Client: This site mixes positive and negative charges with small polar groups and a few hydrophobic side chains, mostly on helices. How should an antibody match that chemistry? The target is a phage tail assembly chaperone-like domain-containing protein from Gammaproteobacteria.

Target sequence: MLLDDVNESQITLRFSDFSEVRKAREPLLKEADDLINMAGDNDVNTDLFRHYRQELRDITSTYNNPEDVVWPQKPSLPQASA

Starting Fv: VH: QITLKESGPTLVKPTQTLTLTCTFSGFSLSSYDMNASWIRQPPGKALEWLASIFSSDKTPNNPSLKSRLTVTKDTSKNQVVLTMTNMDPVDTATYYCARPIYSGNGPAVFGVWGQGTLVTVSS VL: DIQMTQSPSSLSTSVGDRVTITCRASQGIDDKLAWYQQKPGKAPKLLIYAASSLHSGVASRFSGSGSGTDFTFTISSLQPEDVATYFCQQHYAAQWTFGQGTKLEIK

In silico complex, binder last:
Amino acid sequence: MLLDDVNESQITLRFSDFSEVRKAREPLLKEADDLINMAGDNDVNTDLFRHYRQELRDITSTYNNPEDVVWPQKPSLPQASA
Amino acid sequence: QITLKESGPTLVKPTQTLTLTCTFSGFSLSSYDMNASWIRQPPGKALEWLASIFSSDKTPNNPSLKSRLTVTKDTSKNQVVLTMTNMDPVDTATYYCARPIYSGNGPAVFGVWGQGTLVTVSS
Amino acid sequence: DIQMTQSPSSLSTSVGDRVTITCRASQGIDDKLAWYQQKPGKAPKLLIYAASSLHSGVASRFSGSGSGTDFTFTISSLQPEDVATYFCQQHYAAQWTFGQGTKLEIK
């Protein structure tokens, strides 16, 4: 796993294999599930959060090389309203 | 459930461009439901992945064929289109579109397949 | 890319027999291995993914095991409808690759 030298909000992790990518994805999927549940619990449209979760699910398939992975940007509450 | 059907020419000549269409049908189609992969199988031979398209609009391609392949989608028609240039007799195969299923920590297995279409490349 | 090698290339056996087919990956792929059944003129049908997880609606006589590079597919008691070609596929990395297939026949 390689770290690019960026500011804290834009730290980019580079991976040497897809096992590392899958491990790094686990907490992001957990957060995505939590965001979907919180949006639903607050009657906020969940579509943006479900789209984000889908991009996470696809991340090991959308790149041929693990070092090229770029994580999708996490949406925030209450941004799903609009 | 979502189903897939391939359509396009069954006979092309060497050097021509092949265009195949995968049409999605099913309950509750959305732009998120149009992840698809193109996979071919020459007669009597192994399956070969060609290219995919995802909800992110990323379109990874098989590196050995990369310059020949383009995948696009048209959500208004529920279609994904494969374009493959400079066809050669060795490209004779059954062409499938397939859709991933999601299990555990990500996709990459093809649980839903179209019926396939045989494309013959000959003069 | 990750090459998948199946053994045997063909197999002829009797109804009720236990069938074993193997698949070897050219590098470690964790448990990211799937098995498909394909009958002549038909699209592949997914049987097993993640080495040992049975896909929905698949008969329990089908099973899989393994991790890393060596994987096994088993039919516990062969039925007449199991005549087909069987393929493995790694789902570890994009640029998905398939085994060359094992043609299963009943003698």
């Amino acid at each position: 796993m390689l770290l690019d030298d960026v500011n804290e909000s834009q730290i980019t992790l580079r991976f040497s294999d897809f096992s590392e990518v899958r491990k790094a994805r686990e907490p992001l999927l957990k957060e995505a599930d939590d965001l979907i549940n919180m949006a639903g619990d607050n009657d906020v449209n969940t579509d943006l959060f479900r789209h984000y979760r889908q991009e996470l699910r696809d991340i090991t398939s959308t790149y041929n090389n693990p070092e090229d992975v770029v994580w999708p940007q996490k949406p925030s509450l209450p941004q799903a309203s609009a | 459930q979502i189903t897939l059907k391939e359509s396009g020419p069954t006979l092309v000549k060497p050097t021509q461009t092949l265009t195949l269409t995968c049409t999605f049908s099913g309950f509750s189609l959305s732009s998120y439901d149009m992840n698809a992969s193109w996979i071919r199988q020459p007669p009597g031979k192994a399956l070969e992945w060609l290219a995919s398209i995802f909800s992110s609009d990323k379109t990874p391609n098989n590196p050995s064929l990369k310059s020949r392949l383009t995948v696009t989608k048209d959500t208004s028609k529920n279609q994904v289109v494969l374009t493959m240039t400079n066809m050669d007799p060795v490209d004779t195969a059954t062409y499938y579109c397939a859709r991933p299923i999601y299990s555990g920590n990500g996709p990459a297995v093809f649980g839903v397949w179209g019926q396939g279409t045989l494309v013959t490349v000959s003069s | 890319d990750i090459q998948m090698t199946q053994s045997p290339s063909s197999l002829s056996t009797s109804v009720g027999d236990r069938v074993t087919i193997t698949c070897r990956a050219s590098q470690g792929i964790d448990d990211k291995l799937a098995w498909y059944q394909q009958k002549p003129g038909k699209a592949p049908k997914l049987l097993i993914y993640a080495a040992s997880s049975l896909h929905s609606g698949v008969a329990s006589r089908f099973s899989g095991s393994g991790s890393g590079t060596d994987f096994t597919f088993t039919i516990s008691s062969l039925q007449p409808e199991d005549v087909a070609t069987y393929f493995c596929q790694q789902h570890y990395a994009a640029q998905w690759t398939f085994g060359q297939g094992t043609k299963l026949e009943i003698k």

Consultant: Every structure and outcome here is computed, and none comes from measurement. H: and L: mark the binder's heavy and light chains, while unprefixed residues are the target's. Numbering runs sequentially along each chain.

Client: The first trial is H:G106E in CDR-H3, where the glycine only grazes Arg25 and Arg57. Should I expect it to boost binding?

Consultant: Yes, a boost is predicted. The glutamate forms salt bridges with Arg22 and Arg25, which probably outweigh the hydrogen bonds H:Asn105 loses to those residues. This variant becomes the reference, the best design so far and the basis for further edits.

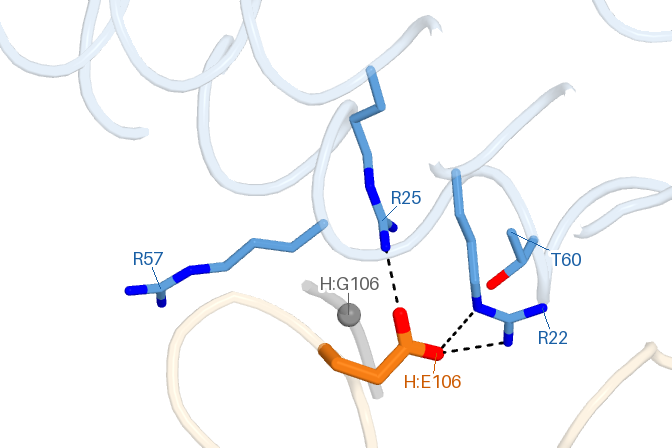
H:G106E beside Arg22, Arg25, Arg57 and Thr60, with the old side chain gray, the new one orange and target residues blue. In every panel, a dashed line is a polar contact in that particular model; some don't hold up in repeat predictions, and the text doesn't count them.

Client: In CDR-L3, L:Trp96 rests against Ser61. Is binding lower or higher after L:W96R?

Consultant: Higher, as modelled. The arginine hydrogen-bonds to Ser61, and H:Glu106 gains a hydrogen bond to Thr60. A flexible polar side chain may suit this polar patch better than a bulky ring. The edit joins the reference.

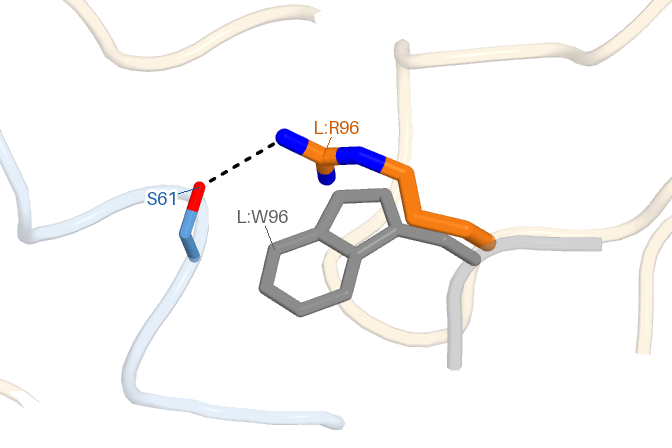
L:W96R beside Ser61.

Client: H:Asn105 in CDR-H3 now touches Leu29. Is the H:N105D variant predicted to be the better binder?

Consultant: No, predicted comparable. Aspartate keeps that contact and adds a salt bridge to Arg53, whose benefit may be offset by the cost of stripping water from the charges. The reference stands.

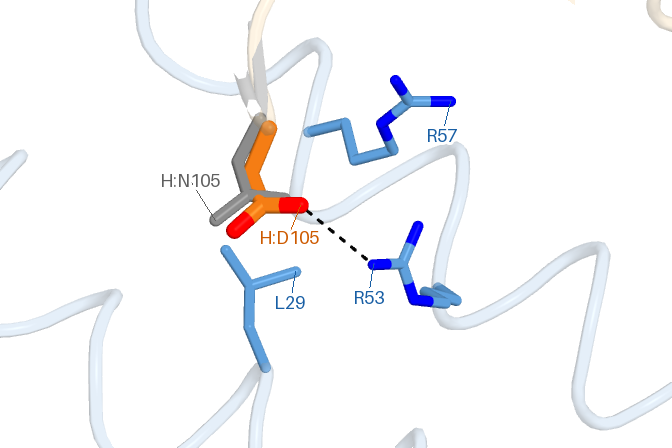
H:N105D with Leu29, Arg53 and Arg57.

Client: The backbone of H:Asn61 in CDR-H2 hydrogen-bonds to Asn64. Should I expect H:N61Q to boost binding?

Consultant: No, expect no change. Glutamine makes the same backbone bond, so side-chain length probably matters little. The reference keeps asparagine.

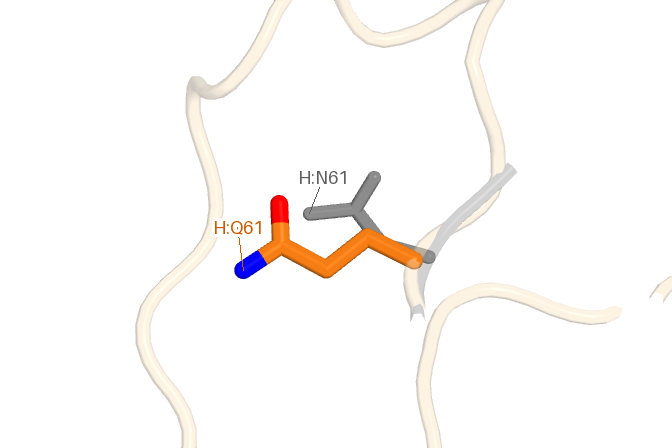
H:N61Q, with no target residue near enough to draw.

Client: H:Phe54, also in CDR-H2, lies against Asp58, Ser61 and Thr62. Is binding lower or higher after H:F54H?

Consultant: Neither; the prediction is essentially the same. Histidine keeps those contacts and adds hydrogen bonds to Ser61 and Thr62, while L:Arg96 loses its bond to Ser61. The polar gains and losses may cancel, and phenylalanine stays.

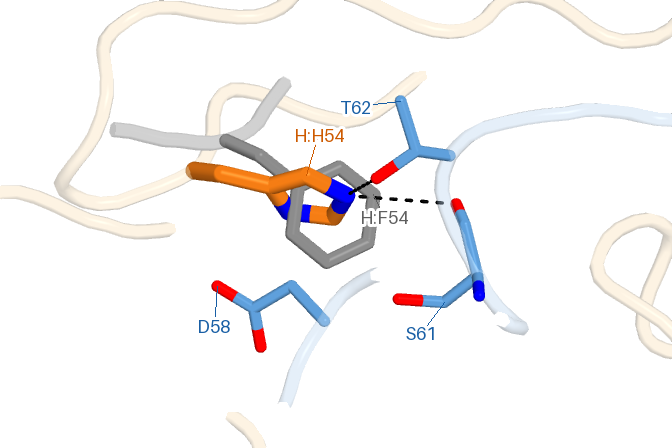
H:F54H with Asp58, Ser61 and Thr62.

Client: In the same loop, H:Pro60 touches Thr62. Is H:P60Y predicted to give a better binder?

Consultant: No, predicted worse. Tyrosine meets Asn64 and hydrogen-bonds to it, but H:Asn61 loses its backbone bond there and H:Lys58 loses contact with Thr62. The large ring probably displaces its neighbours, and the edit is dropped.

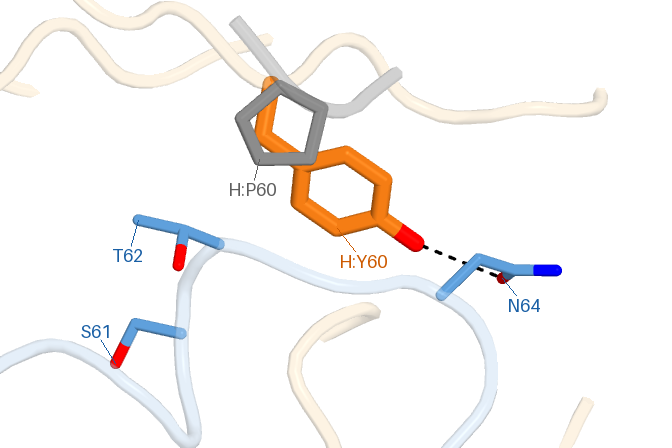
H:P60Y with Ser61, Thr62 and Asn64.

Client: L:Ala94 in CDR-L3 sits against Ser61. Should I expect L:A94D to boost binding?

Consultant: No, expect a large decline. Aspartate contacts Ser61, Tyr63 and Asn64 without gaining a salt bridge, and the H:Asn61 backbone bond to Asn64 disappears. The likely cost is a charge crowded among neutral residues. Alanine stays.

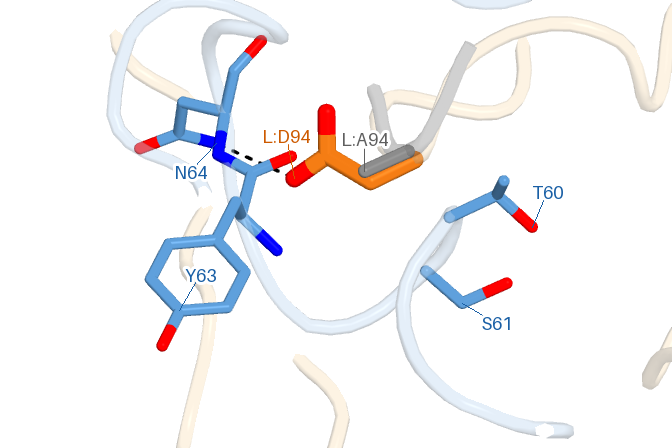
L:A94D with Thr60, Ser61, Tyr63 and Asn64.

Client: H:Pro100 in CDR-H3 has no lasting contact with the target. Is binding lower or higher after H:P100A?

Consultant: Higher, by prediction. Alanine makes no lasting contact either, while the L:Arg96 bond to Ser61 and some packing between H:Glu106 and Arg22 are lost. The contacts do not explain the gain, though removing proline's backbone constraint may help the loop settle. The reference takes this edit.

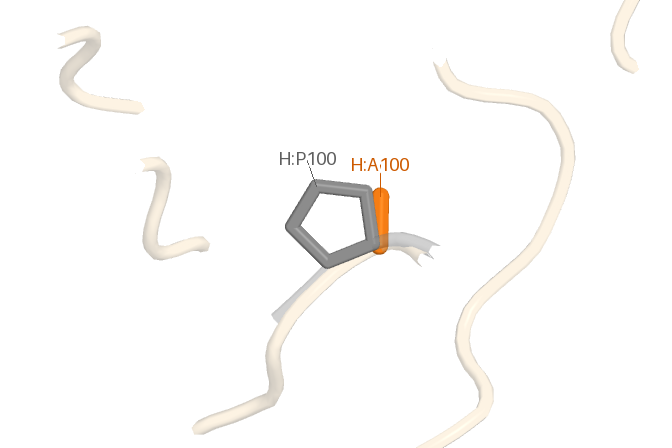
H:P100A, with no target residue close enough to show.

Client: L:Ala93 in CDR-L3 leans on Phe18. Is the L:A93G variant predicted to bind better?

Consultant: No, predicted comparable. Glycine only brushes the target, but neighbouring L:Ala94 gains contacts with Thr62 and Tyr63, including a backbone hydrogen bond to the latter. That may repay the lost methyl group. The reference is unchanged.

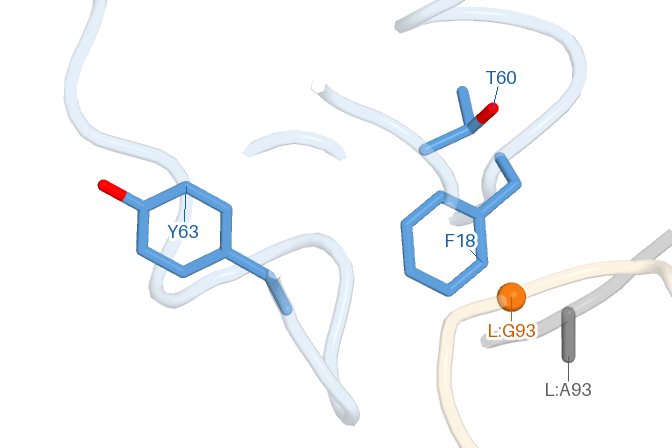
L:A93G with Phe18, Thr60 and Tyr63.

Client: Back at H:Pro60, which rests on Thr62, should I expect a boost from H:P60N?

Consultant: No, expect no change. Asparagine still touches Thr62 and hydrogen-bonds to Asn64 and the Ser61 backbone. However, H:Lys58 leaves Tyr63 and L:Ala94 loses a backbone bond to Thr60, so the trade appears even. Proline stays.

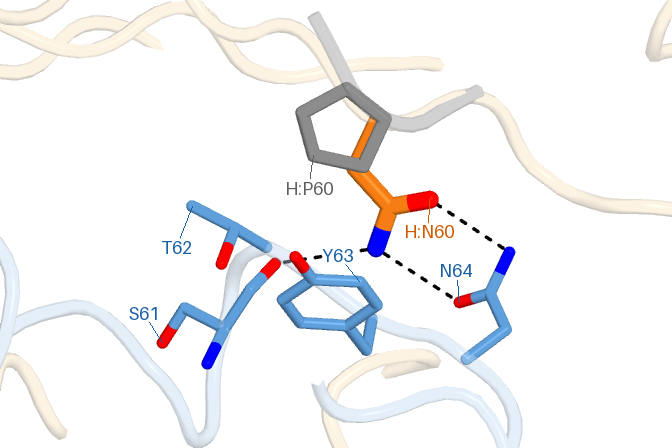
H:P60N with Ser61, Thr62, Tyr63 and Asn64.

Client: H:Tyr102 in CDR-H3 hydrogen-bonds to Gln54 and Asp58 and lies against Gln54 and Arg57. Is binding lower or higher after H:Y102F?

Consultant: Neither; computed binding is essentially the same. The hydroxyl's bonds vanish, but the ring contacts persist, and hydrogen bonds appear from the H:Ser55 backbone to His51 and from H:Asn105 to Arg57. These may compensate, or the ring may do most of the work. The reference keeps tyrosine.

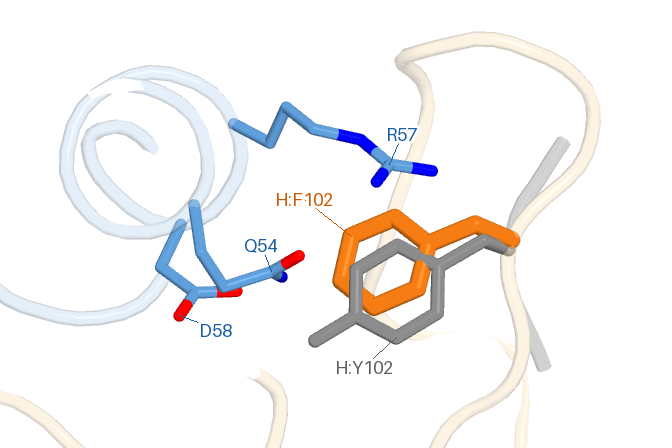
H:Y102F with Gln54, Arg57 and Asp58.

Client: H:P60A also replaces the proline touching Thr62. Is this variant predicted to be the better binder?

Consultant: No, predicted comparable, so it is not carried forward. Alanine holds the Thr62 contact, although H:Lys58 loses Tyr63. Together with asparagine and tyrosine, this suggests that modest size matters more here than proline's rigidity.

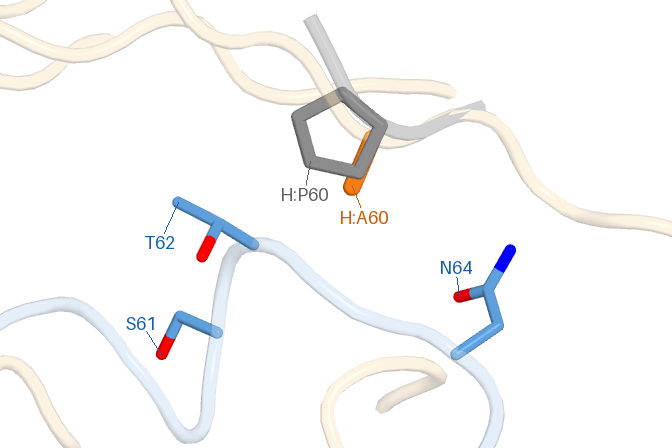
H:P60A with Ser61, Thr62 and Asn64.

Client: H:Glu106 pairs with Arg22 and Arg25. Should I expect H:E106D to boost binding?

Consultant: No, expect no change. The shorter acid keeps both salt bridges and hydrogen-bonds to Thr60, suggesting that charge counts for more than reach. Glutamate stays.

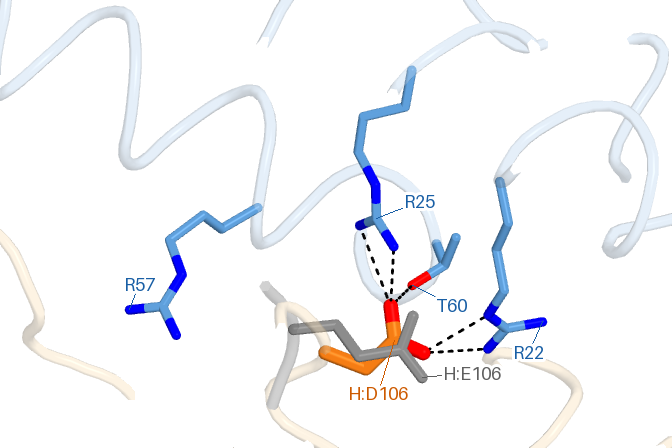
H:E106D with Arg22, Arg25, Arg57 and Thr60.

Client: H:Gly104 in CDR-H3 makes a backbone hydrogen bond to Arg57. Is binding lower or higher after H:G104Y?

Consultant: Neither; it is modelled as about the same. Tyrosine loses that bond and scarcely reaches Arg57, so perhaps neither the bond nor the ring contributes much. The reference keeps glycine.

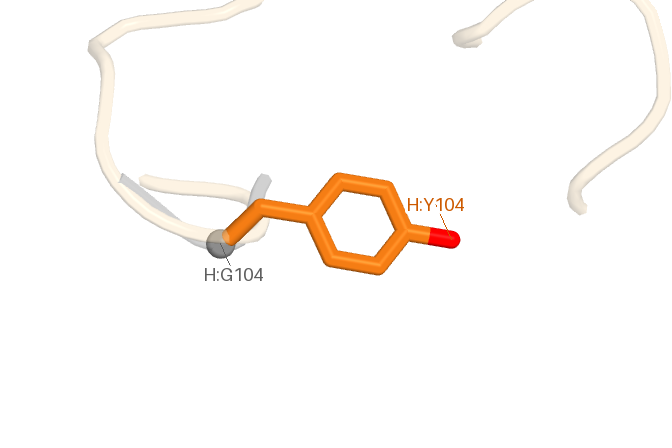
H:G104Y, with no target residue near enough to appear.

Client: L:Asp30 in CDR-L1 hydrogen-bonds to Ser19. Is the L:D30W variant predicted to be the better binder?

Consultant: No, predicted comparable. Tryptophan rests on Ser19 instead of bonding to it, and L:Tyr92 loses a hydrogen bond to that serine, while L:Arg96 regains one to Ser61. These changes plausibly balance, and aspartate stays.

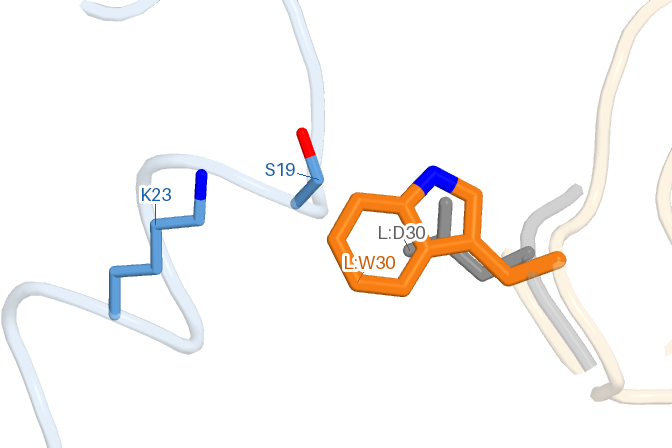
L:D30W with Ser19 and Lys23.

Client: Which design is best overall?

Consultant: The reference carrying H:G106E, L:W96R and H:P100A, which is predicted to bind far better than the start and has a confidently modelled interface.

Its sequence: VH: QITLKESGPTLVKPTQTLTLTCTFSGFSLSSYDMNASWIRQPPGKALEWLASIFSSDKTPNNPSLKSRLTVTKDTSKNQVVLTMTNMDPVDTATYYCARAIYSGNEPAVFGVWGQGTLVTVSS VL: DIQMTQSPSSLSTSVGDRVTITCRASQGIDDKLAWYQQKPGKAPKLLIYAASSLHSGVASRFSGSGSGTDFTFTISSLQPEDVATYFCQQHYAAQRTFGQGTKLEIK

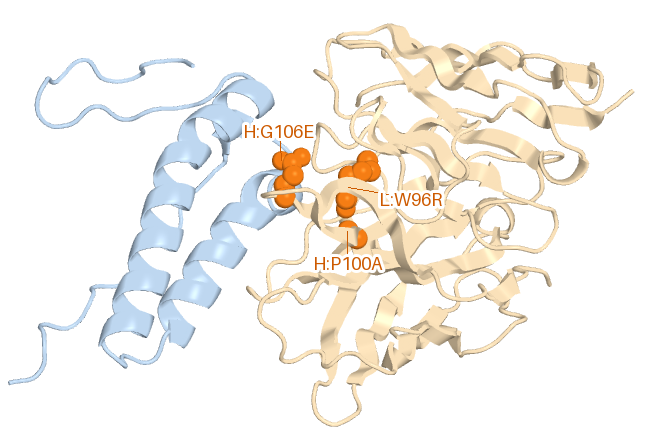
The whole final complex, with the target pale blue, the binder pale orange and side chains that differ from the start as orange spheres.

Client: So what does this target want from a binder?

Consultant: The predictions favor an acid of either length at H:106, facing Arg22 and Arg25. They also favor arginine over tryptophan at L:96 and alanine over proline at H:100, although neither makes a steady target contact in the final design.

Rings appear to carry much of the remaining interface. Phenylalanine or histidine serves at H:54 against Asp58, Ser61 and Thr62, and tyrosine or phenylalanine at H:102 against Gln54 and Arg57. L:Tyr92 engages Phe18, Ser19 and Arg22, though no trial tests it.

Extra hydrogen bonds or salt bridges do not reliably improve predicted binding, especially when neighbours lose contacts. Along the stretch from Ser61 to Asn64, the predictions favor compact, neutral residues at H:60 and L:94, so avoid a bulky ring at the first and, above all, aspartate at the second.